Tuning a minibinder against a helix-turn-helix regulator

The target is a helix-turn-helix transcriptional regulator from Enterobacteriaceae. Its modelled binding site combines nonpolar side chains, many on helices, with polar and charged neighbours.

Target sequence: MKIKEIPDITHCVGCGLHCPTSDQKTIWAVLCENKKIIIWPEDNYFFSASLHHLVFRKYACKLPRGVIFVDFCIENLPLFIDIAWLEKLKNFEMSIVLVTDRSMKSMARYWFNRRKEIIAILVAGNERASFMKDAEDILRGKKVKPKGIVEITENEMQVLRMFGSGHSTSFIAQKINCSVKSVYNYQYSLCKKLGNLKRLEQLRLKHRVSW

The starting binder, 94 residues long: MKSAEEVFKELRRMIEENALDDGDALIEAELKTKDGVYTASAYMGEDAWFVMWYLYEYLRNNNFRVVEQSGEEPPTFRVVNDDGDTVTVTMRRR

The predicted pose of the binder on its target:
Amino acid sequence: MKIKEIPDITHCVGCGLHCPTSDQKTIWAVLCENKKIIIWPEDNYFFSASLHHLVFRKYACKLPRGVIFVDFCIENLPLFIDIAWLEKLKNFEMSIVLVTDRSMKSMARYWFNRRKEIIAILVAGNERASFMKDAEDILRGKKVKPKGIVEITENEMQVLRMFGSGHSTSFIAQKINCSVKSVYNYQYSLCKKLGNLKRLEQLRLKHRVSW
Amino acid sequence: MKSAEEVFKELRRMIEENALDDGDALIEAELKTKDGVYTASAYMGEDAWFVMWYLYEYLRNNNFRVVEQSGEEPPTFRVVNDDGDTVTVTMRRR
Repeated sequence: MKIKEIPDITHCVGCGLHCPTSDQKTIWAVLCENKKIIIWPEDNYFFSASLHHLVFRKYACKLPRGVIFVDFCIENLPLFIDIAWLEKLKNFEMSIVLVTDRSMKSMARYWFNRRKEIIAILVAGNERASFMKDAEDILRGKKVKPKGIVEITENEMQVLRMFGSGHSTSFIAQKINCSVKSVYNYQYSLCKKLGNLKRLEQLRLKHRVSW
Repeated sequence: MKSAEEVFKELRRMIEENALDDGDALIEAELKTKDGVYTASAYMGEDAWFVMWYLYEYLRNNNFRVVEQSGEEPPTFRVVNDDGDTVTVTMRRR
């Protein structure tokens, strides 16, 4: 199994510094008074610039521990298939908001349902007024519940992880103790949930991060 | 699956819907296909960044992949699909 590299640097909106996501809960992570809003990963300029101009310049963060806005887009999917990204972000002890494209909503729901540190899902590309209202409510500490998002199931996530590692359908069927037909059914379901793909192999053309 | 022309129709809608005659940002989008070139442009105010981000995300969710992006003046991205159709979007200040 190939070990995935998780970006180790964030973008802090408060001071513009890039903070490491290291495992160490250091004095830096605790004492930084400017870490109210963090963007991660930080390599999508239009994600960062848009949130800065639409949300961060207009609304103060009232969450006492601050908030991380995650670029939860299809190109970053390989980062999000296991827990490693979230364990690194937990070092900041901040609330997490998943800003998803339409293709990644179901995977965002998977994590939202399982992790209390994830407080909201925002869907990019919807109506601006609704997006900005939800973002303002989140920054004020109000609950914003995702509606109408069907999650990726645990079995589907296991299939996706093994697919990403290059395993055959017969190997996957053996590992999760089901028929090959069932693996094809999980793959079909994943295709629908990940933006109506025709085949899971199309994910390899969309990602920015290695599987 | 939507055609490149259908995808660009949505881009045009977003650009025109957010137009502001006295805005300080000019958003320009261009679709090049084997059959023709299609364009859309408008001036915008604060909504220009939202429109740039919306177009960026919408194209990526409709079978275009990013081949170039720059936040330098002018902010620009270019995307291509499997058919070789390209979309270029820029934001210029006046």

Target residues F46, F47, L54, V99, A124 and F131 make up much of the site's nonpolar surface, while E75, D101 and R128 supply charges. The binder meets them mainly with its second helix. All structures, and the effects of every replacement, are computed rather than measured. Each step starts from the best design so far, called the parent.

Step 1. Problem: Binder E57, on helix 2, sits near the like-charged target residues D71 and D101. Is predicted binding diminished in the E57→R variant? Solution: No, it is about the same, and the parent stays. Arginine hydrogen-bonds to the target backbone at A124 and G125. The cost of accommodating another charged group may offset any relief from repulsion.

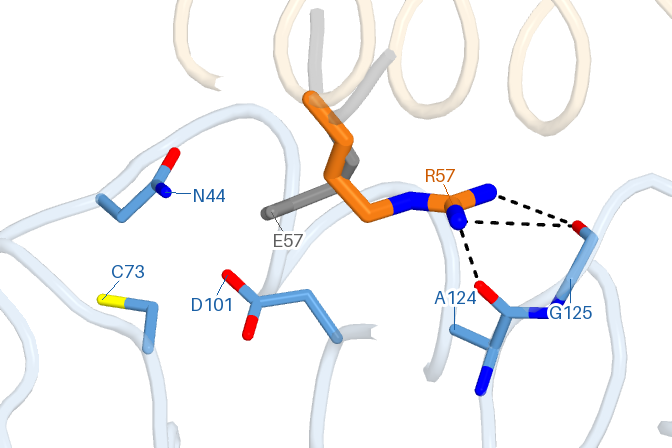
E57→R, with the old side chain in gray, the new one in orange, and target N44, C73, D101, A124 and G125 in blue. These views use one predicted model apiece and draw its polar contacts as dashes; some don't hold up in repeat predictions, and the text doesn't count them.

Step 2. Problem: Binder N61, on helix 2, rests against target D101 and hydrogen-bonds to target S103. Is the N61→T variant predicted to bind worse than the parent? Solution: No, they're comparable, and asparagine stays. Threonine only grazes target D101, R102 and S103, suggesting that the hydrogen bond contributes little here.

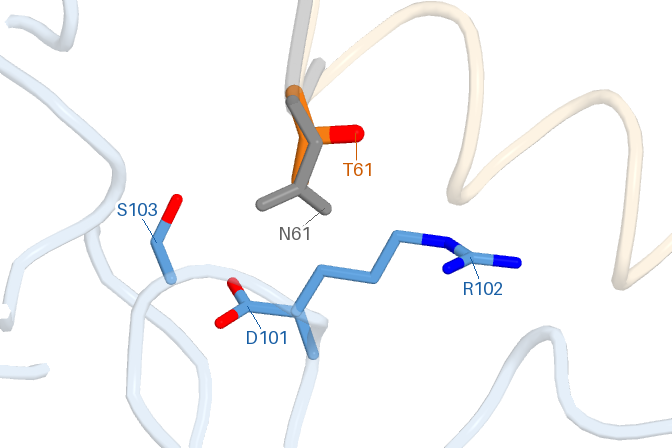
N61→T beside target D101, R102 and S103.

Step 3. Problem: Glutamine would lengthen the same binder side chain, whose amide reaches target S103. Will N61→Q let the binder engage more strongly? Solution: No, about as strongly in the prediction, so the parent is unchanged. Glutamine merely brushes target D101 and R102, another sign of a tolerant position.

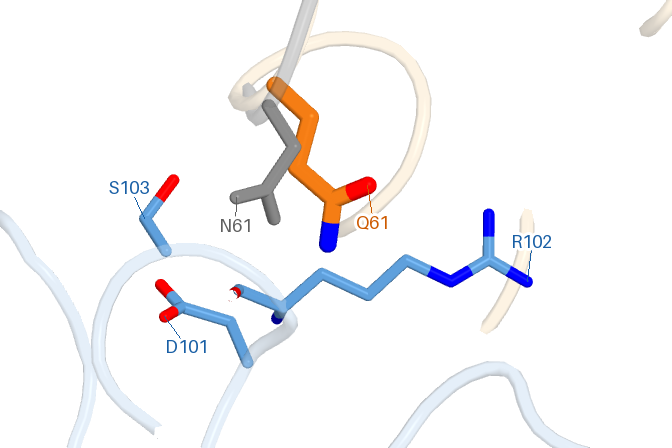
N61→Q beside target D101, R102 and S103.

Step 4. Problem: Binder F50, on helix 2, lies against target L54 and R128, while binder G71, in a loop, skims target Y45. Imagine a version with both F50→Q and G71→Y. How would its affinity compare? Solution: Predicted affinity is far lower, and the pair is dropped. No reliable bound arrangement emerges. Losing a nonpolar ring or crowding the loop could be responsible, but the two effects cannot be separated.

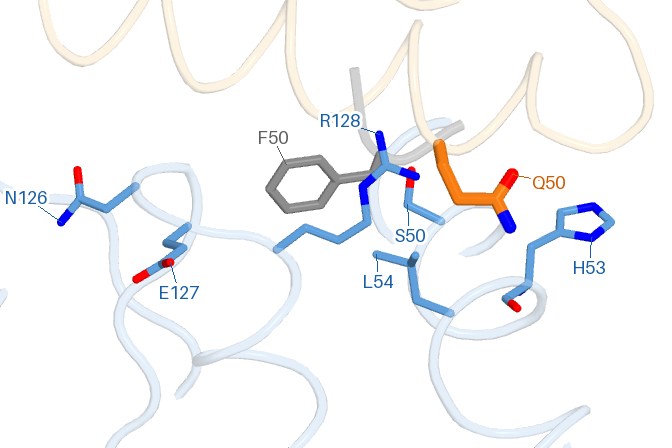
F50→Q among target S50, H53, L54 and R128.

Step 5. Problem: Binder loop residue D47 forms a salt bridge with target R128. Is binding diminished in the D47→G variant? Solution: No, predicted binding is essentially unchanged, and the parent stays. Glycine hardly reaches target R128, while the backbone of binder G71 gains a hydrogen bond to target Y45. The bridge seems dispensable, perhaps because water competes for both charges.

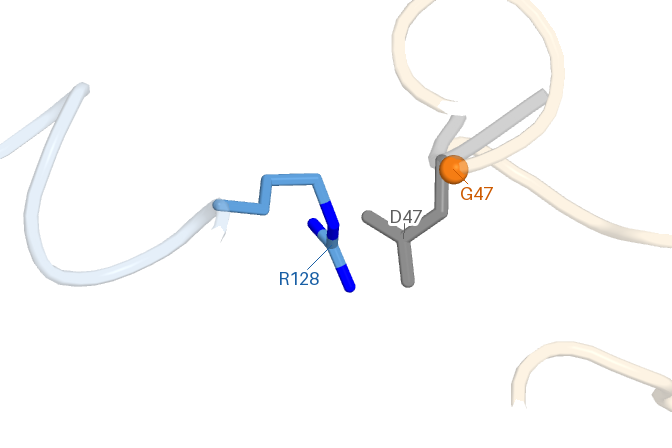
D47→G next to target R128.

Step 6. Problem: Binder loop residue E46 pairs with target K58, and binder Y56, on helix 2, leans on target N44 and F46. Is the variant with E46→S and Y56→D worse at binding? Solution: No, it is predicted to be comparable, and neither replacement is kept. Serine finds no lasting partner, but aspartate hydrogen-bonds to target N44 and binder Q69 to the backbone of target Y45. These bonds may compensate for the losses.

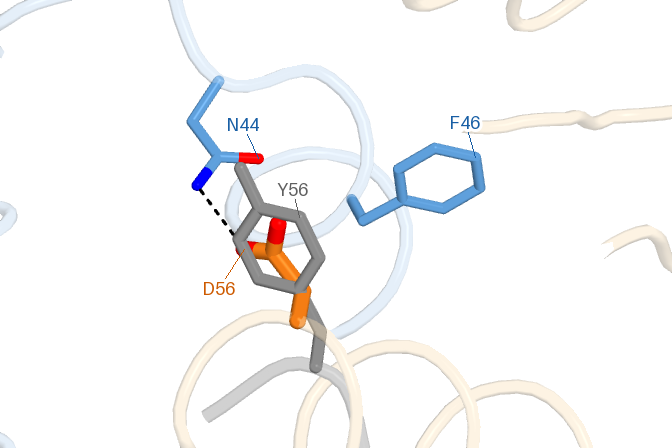
Y56→D with target N44 and F46.

Step 7. Problem: Binder E57 still sits near the acidic target residues D71 and D101. Will E57→L let the binder engage more strongly? Solution: Yes, it is predicted to engage more strongly, and this variant becomes the parent. Leucine settles against target A124. Binder F50 now reaches target F131, and binder Y54 touches target A124 and hydrogen-bonds to the backbone of target G125, although binder Y56 leaves target F46. Since arginine brings no gain, the likely advantage is an uncharged side chain beside nonpolar surface.

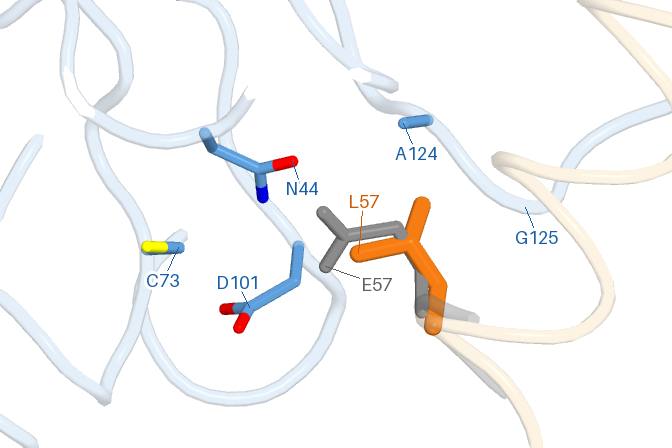
E57→L among target N44, C73, D101, A124 and G125.

Step 8. Problem: Binder W53, on helix 2, nestles among target F46, F47, S50, V99, A124 and F131. Imagine a version differing only by W53→Y. How would its affinity compare? Solution: Predicted affinity is lower, so tryptophan stays. Tyrosine keeps target F47, S50 and A124 but loses F46, V99 and F131. Its smaller ring probably underfills this hydrophobic pocket.

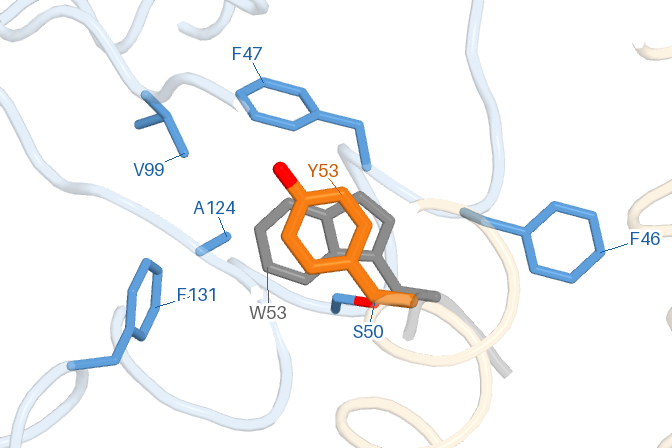
W53→Y among target F46, F47, S50, V99, A124 and F131.

Step 9. Problem: Binder M52, also on helix 2, lies against target F46. Is binding diminished in the M52→H variant? Solution: Yes, predicted binding is greatly diminished, and methionine stays. The variant cannot be placed on the target with confidence. A flexible, nonpolar side chain plausibly fits against phenylalanine better than a rigid, polar ring does.

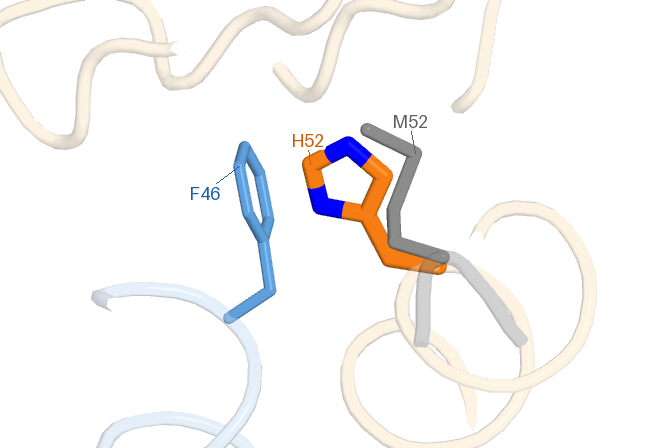
M52→H next to target F46.

Step 10. Problem: On binder helix 2, W49 touches target F46, A49 and H53, while Y58 has no consistent target partner. Is the variant with W49→I and Y58→F worse at binding? Solution: No, it's predicted to be far better, and both replacements enter the parent. Isoleucine keeps those contacts and a backbone hydrogen bond to target S50, and adds target Y45. Phenylalanine stays off the interface. Binder E46 trades its bridge with target K58 for a backbone hydrogen bond to target H53, and binder Y56 bonds to target N44. Compact isoleucine may seat the helix better, or phenylalanine may help the binder's fold; neither can be credited alone.

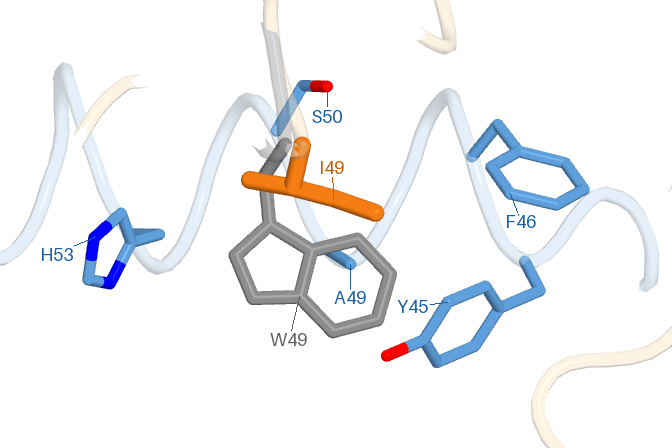
W49→I among target Y45, F46, A49, S50 and H53.

Step 11. Problem: Binder V66, on strand 3, only brushes target E75 and R208. Will V66→Q let the binder engage more strongly? Solution: No, far less strongly in the prediction, so valine stays. There is no dependable bound structure, and valine's faint contacts don't explain the drop. Its branched shape favors strands, so it may support the binder's own fold.

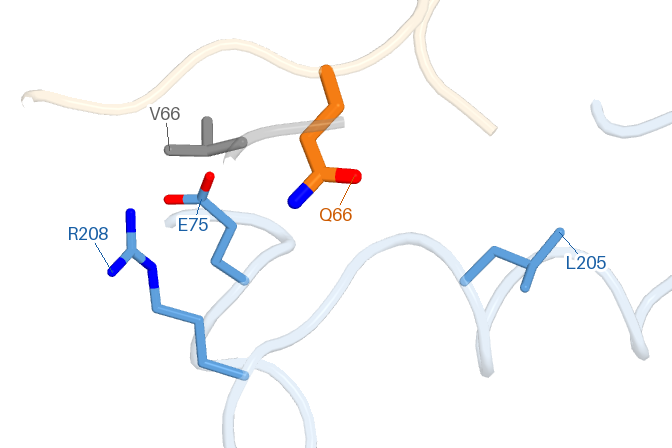
V66→Q laid onto the parent's pose, near target E75, L205 and R208.

Step 12. Problem: Binder I49 fits against target Y45, F46, A49 and H53. Imagine changing only I49→M. How would affinity compare? Solution: Computed affinity is lower than the parent's, and isoleucine stays. Methionine loses target H53, and binder Q69 no longer rests on target N44. Despite some packing gained elsewhere, the more flexible side chain may fit this patch less snugly.

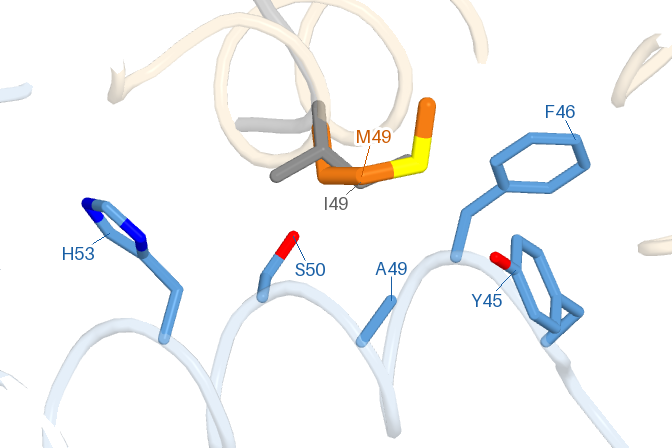
I49→M among target Y45, F46, A49, S50 and H53.

Step 13. Problem: Binder Q69, on strand 3, hydrogen-bonds to the target backbone at D43 and Y45 and touches target N44 and F46. Is binding diminished in the Q69→K variant? Solution: No, predicted binding is much the same, and the parent stands. Lysine retains only the contact with target N44, so those hydrogen bonds appear to add little.

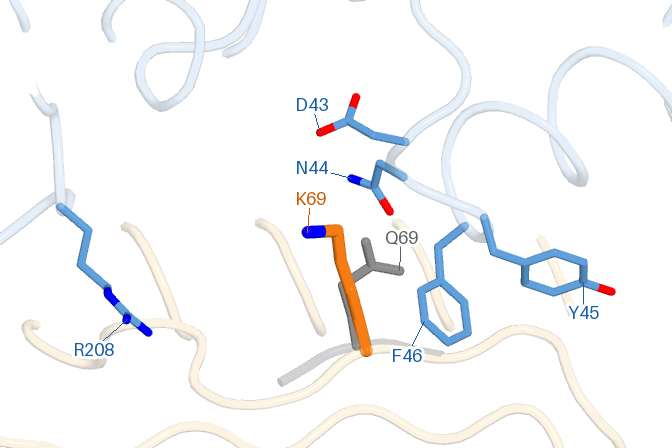
Q69→K near target D43, N44, Y45, F46 and R208.

Step 14. Problem: Binder R60, on helix 2, forms salt bridges with target E75 and D101. Is the R60→T variant worse at binding than the parent? Solution: No, it's predicted to be better, and it becomes the parent. Threonine still touches target E75, but the bridges are gone. Binder D47, Y54 and Y56 gain packing against target R128, A124 and N44, respectively. A shorter side chain may let the helix settle more favorably.

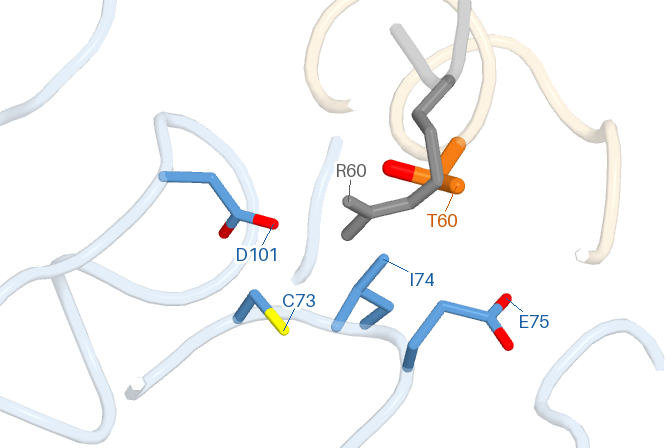
R60→T beside target C73, I74, E75 and D101.

Step 15. Problem: Binder E46 now hydrogen-bonds through its backbone to target H53. Will E46→H let the binder engage more strongly? Solution: No, it is expected to engage about as strongly, and glutamate stays. Histidine keeps the same bond, presumably because a backbone interaction depends little on the side chain.

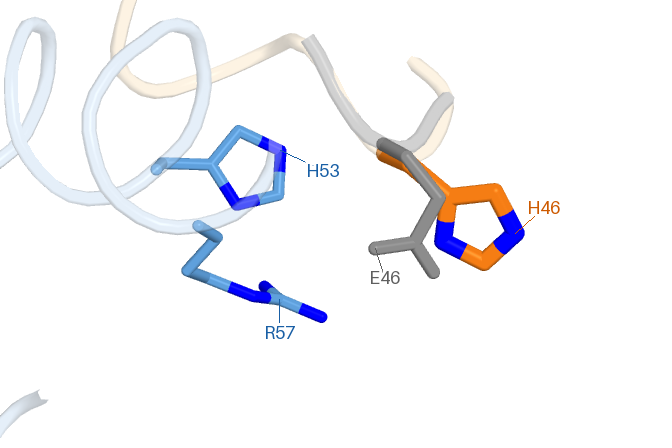
E46→H near target H53 and R57.

Step 16. Problem: Binder Y56 rests on and hydrogen-bonds to target N44, and binder V66 touches target E75. Imagine a version with Y56→E and V66→R. How would its affinity compare? Solution: Predicted affinity is far lower, and both are discarded. The binder shifts: glutamate pairs with target R128, arginine has no stable partner, and binder Q69 and P75 lose their respective contacts with target D43 and Y45. The new charges may disturb docking or folding, though neither replacement is tested alone.

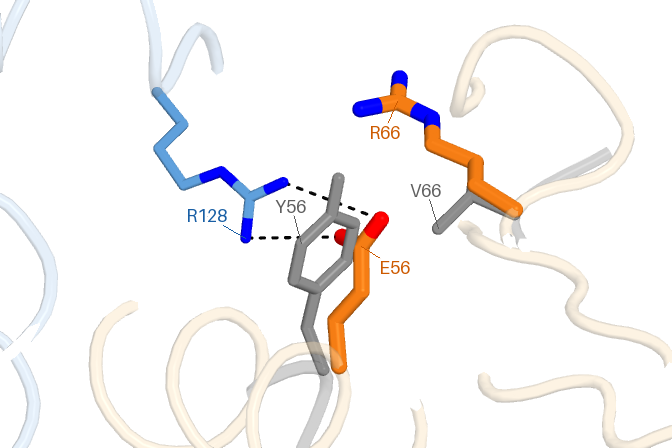
Y56→E and V66→R with target R128, the old binder laid onto the new pose.

Step 17. Problem: Binder Q69 still bonds to the target backbone at D43 and Y45. Is binding diminished in the Q69→A variant? Solution: No, modelled binding is about level, and the parent remains. Alanine just grazes target F46. As with lysine, the result suggests that glutamine's hydrogen bonds are optional.

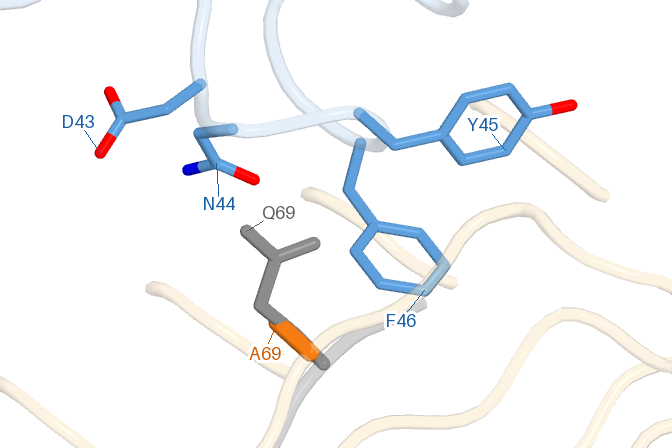
Q69→A near target D43, N44, Y45 and F46.

Step 18. Problem: Binder E46 holds target H53 through its backbone. Imagine a version differing only by E46→W. How would its affinity compare? Solution: Predicted affinity is roughly unchanged, so glutamate stays. Tryptophan gives up that bond and lies against target L54, possibly an even trade.

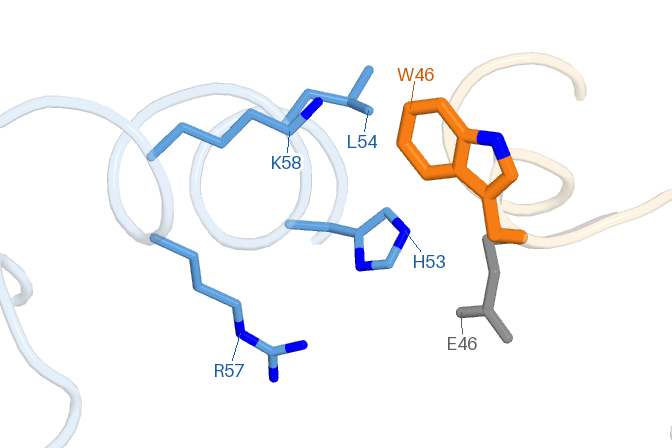
E46→W near target H53, L54, R57 and K58.

The best design is the one from step 14. It carries W49→I, E57→L, Y58→F and R60→T, and is predicted to bind far better than the start, with a confidently modelled interface.

Its sequence: MKSAEEVFKELRRMIEENALDDGDALIEAELKTKDGVYTASAYMGEDAIFVMWYLYLFLTNNNFRVVEQSGEEPPTFRVVNDDGDTVTVTMRRR

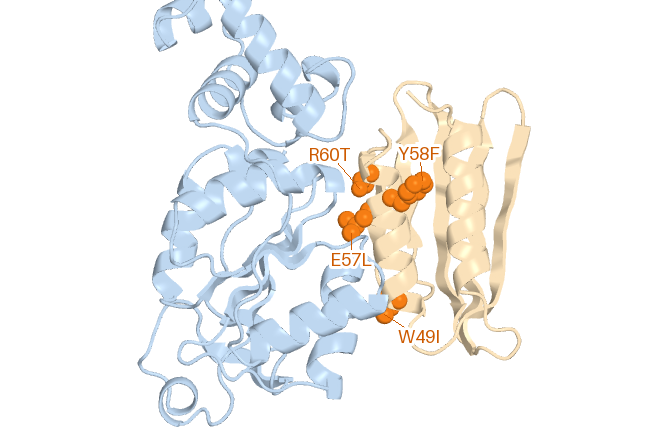
The final complex, with the target pale blue, the binder pale orange, and side chains that differ from the start as orange spheres.

What does this target want? The predictions favor a largely nonpolar face on binder helix 2. That means isoleucine over methionine at 49, phenylalanine at 50 against target L54 and F131, methionine at 52 against target F46, and tryptophan filling the pocket at 53. They favor leucine over either charged residue tried at 57, and threonine over arginine at 60, even at the cost of salt bridges. The large gain with binder I49 and F58 belongs to the pair.

Binder positions 46, 47, 61 and 69 tolerate the replacements tried, so a visible polar contact need not be an important one. The predictions argue against a smaller ring at 53, histidine at 52 and glutamine in place of valine at 66. They also disfavor F50→Q with G71→Y, and Y56→E with V66→R, pairs that both trade away hydrophobic side chains for polar or charged ones.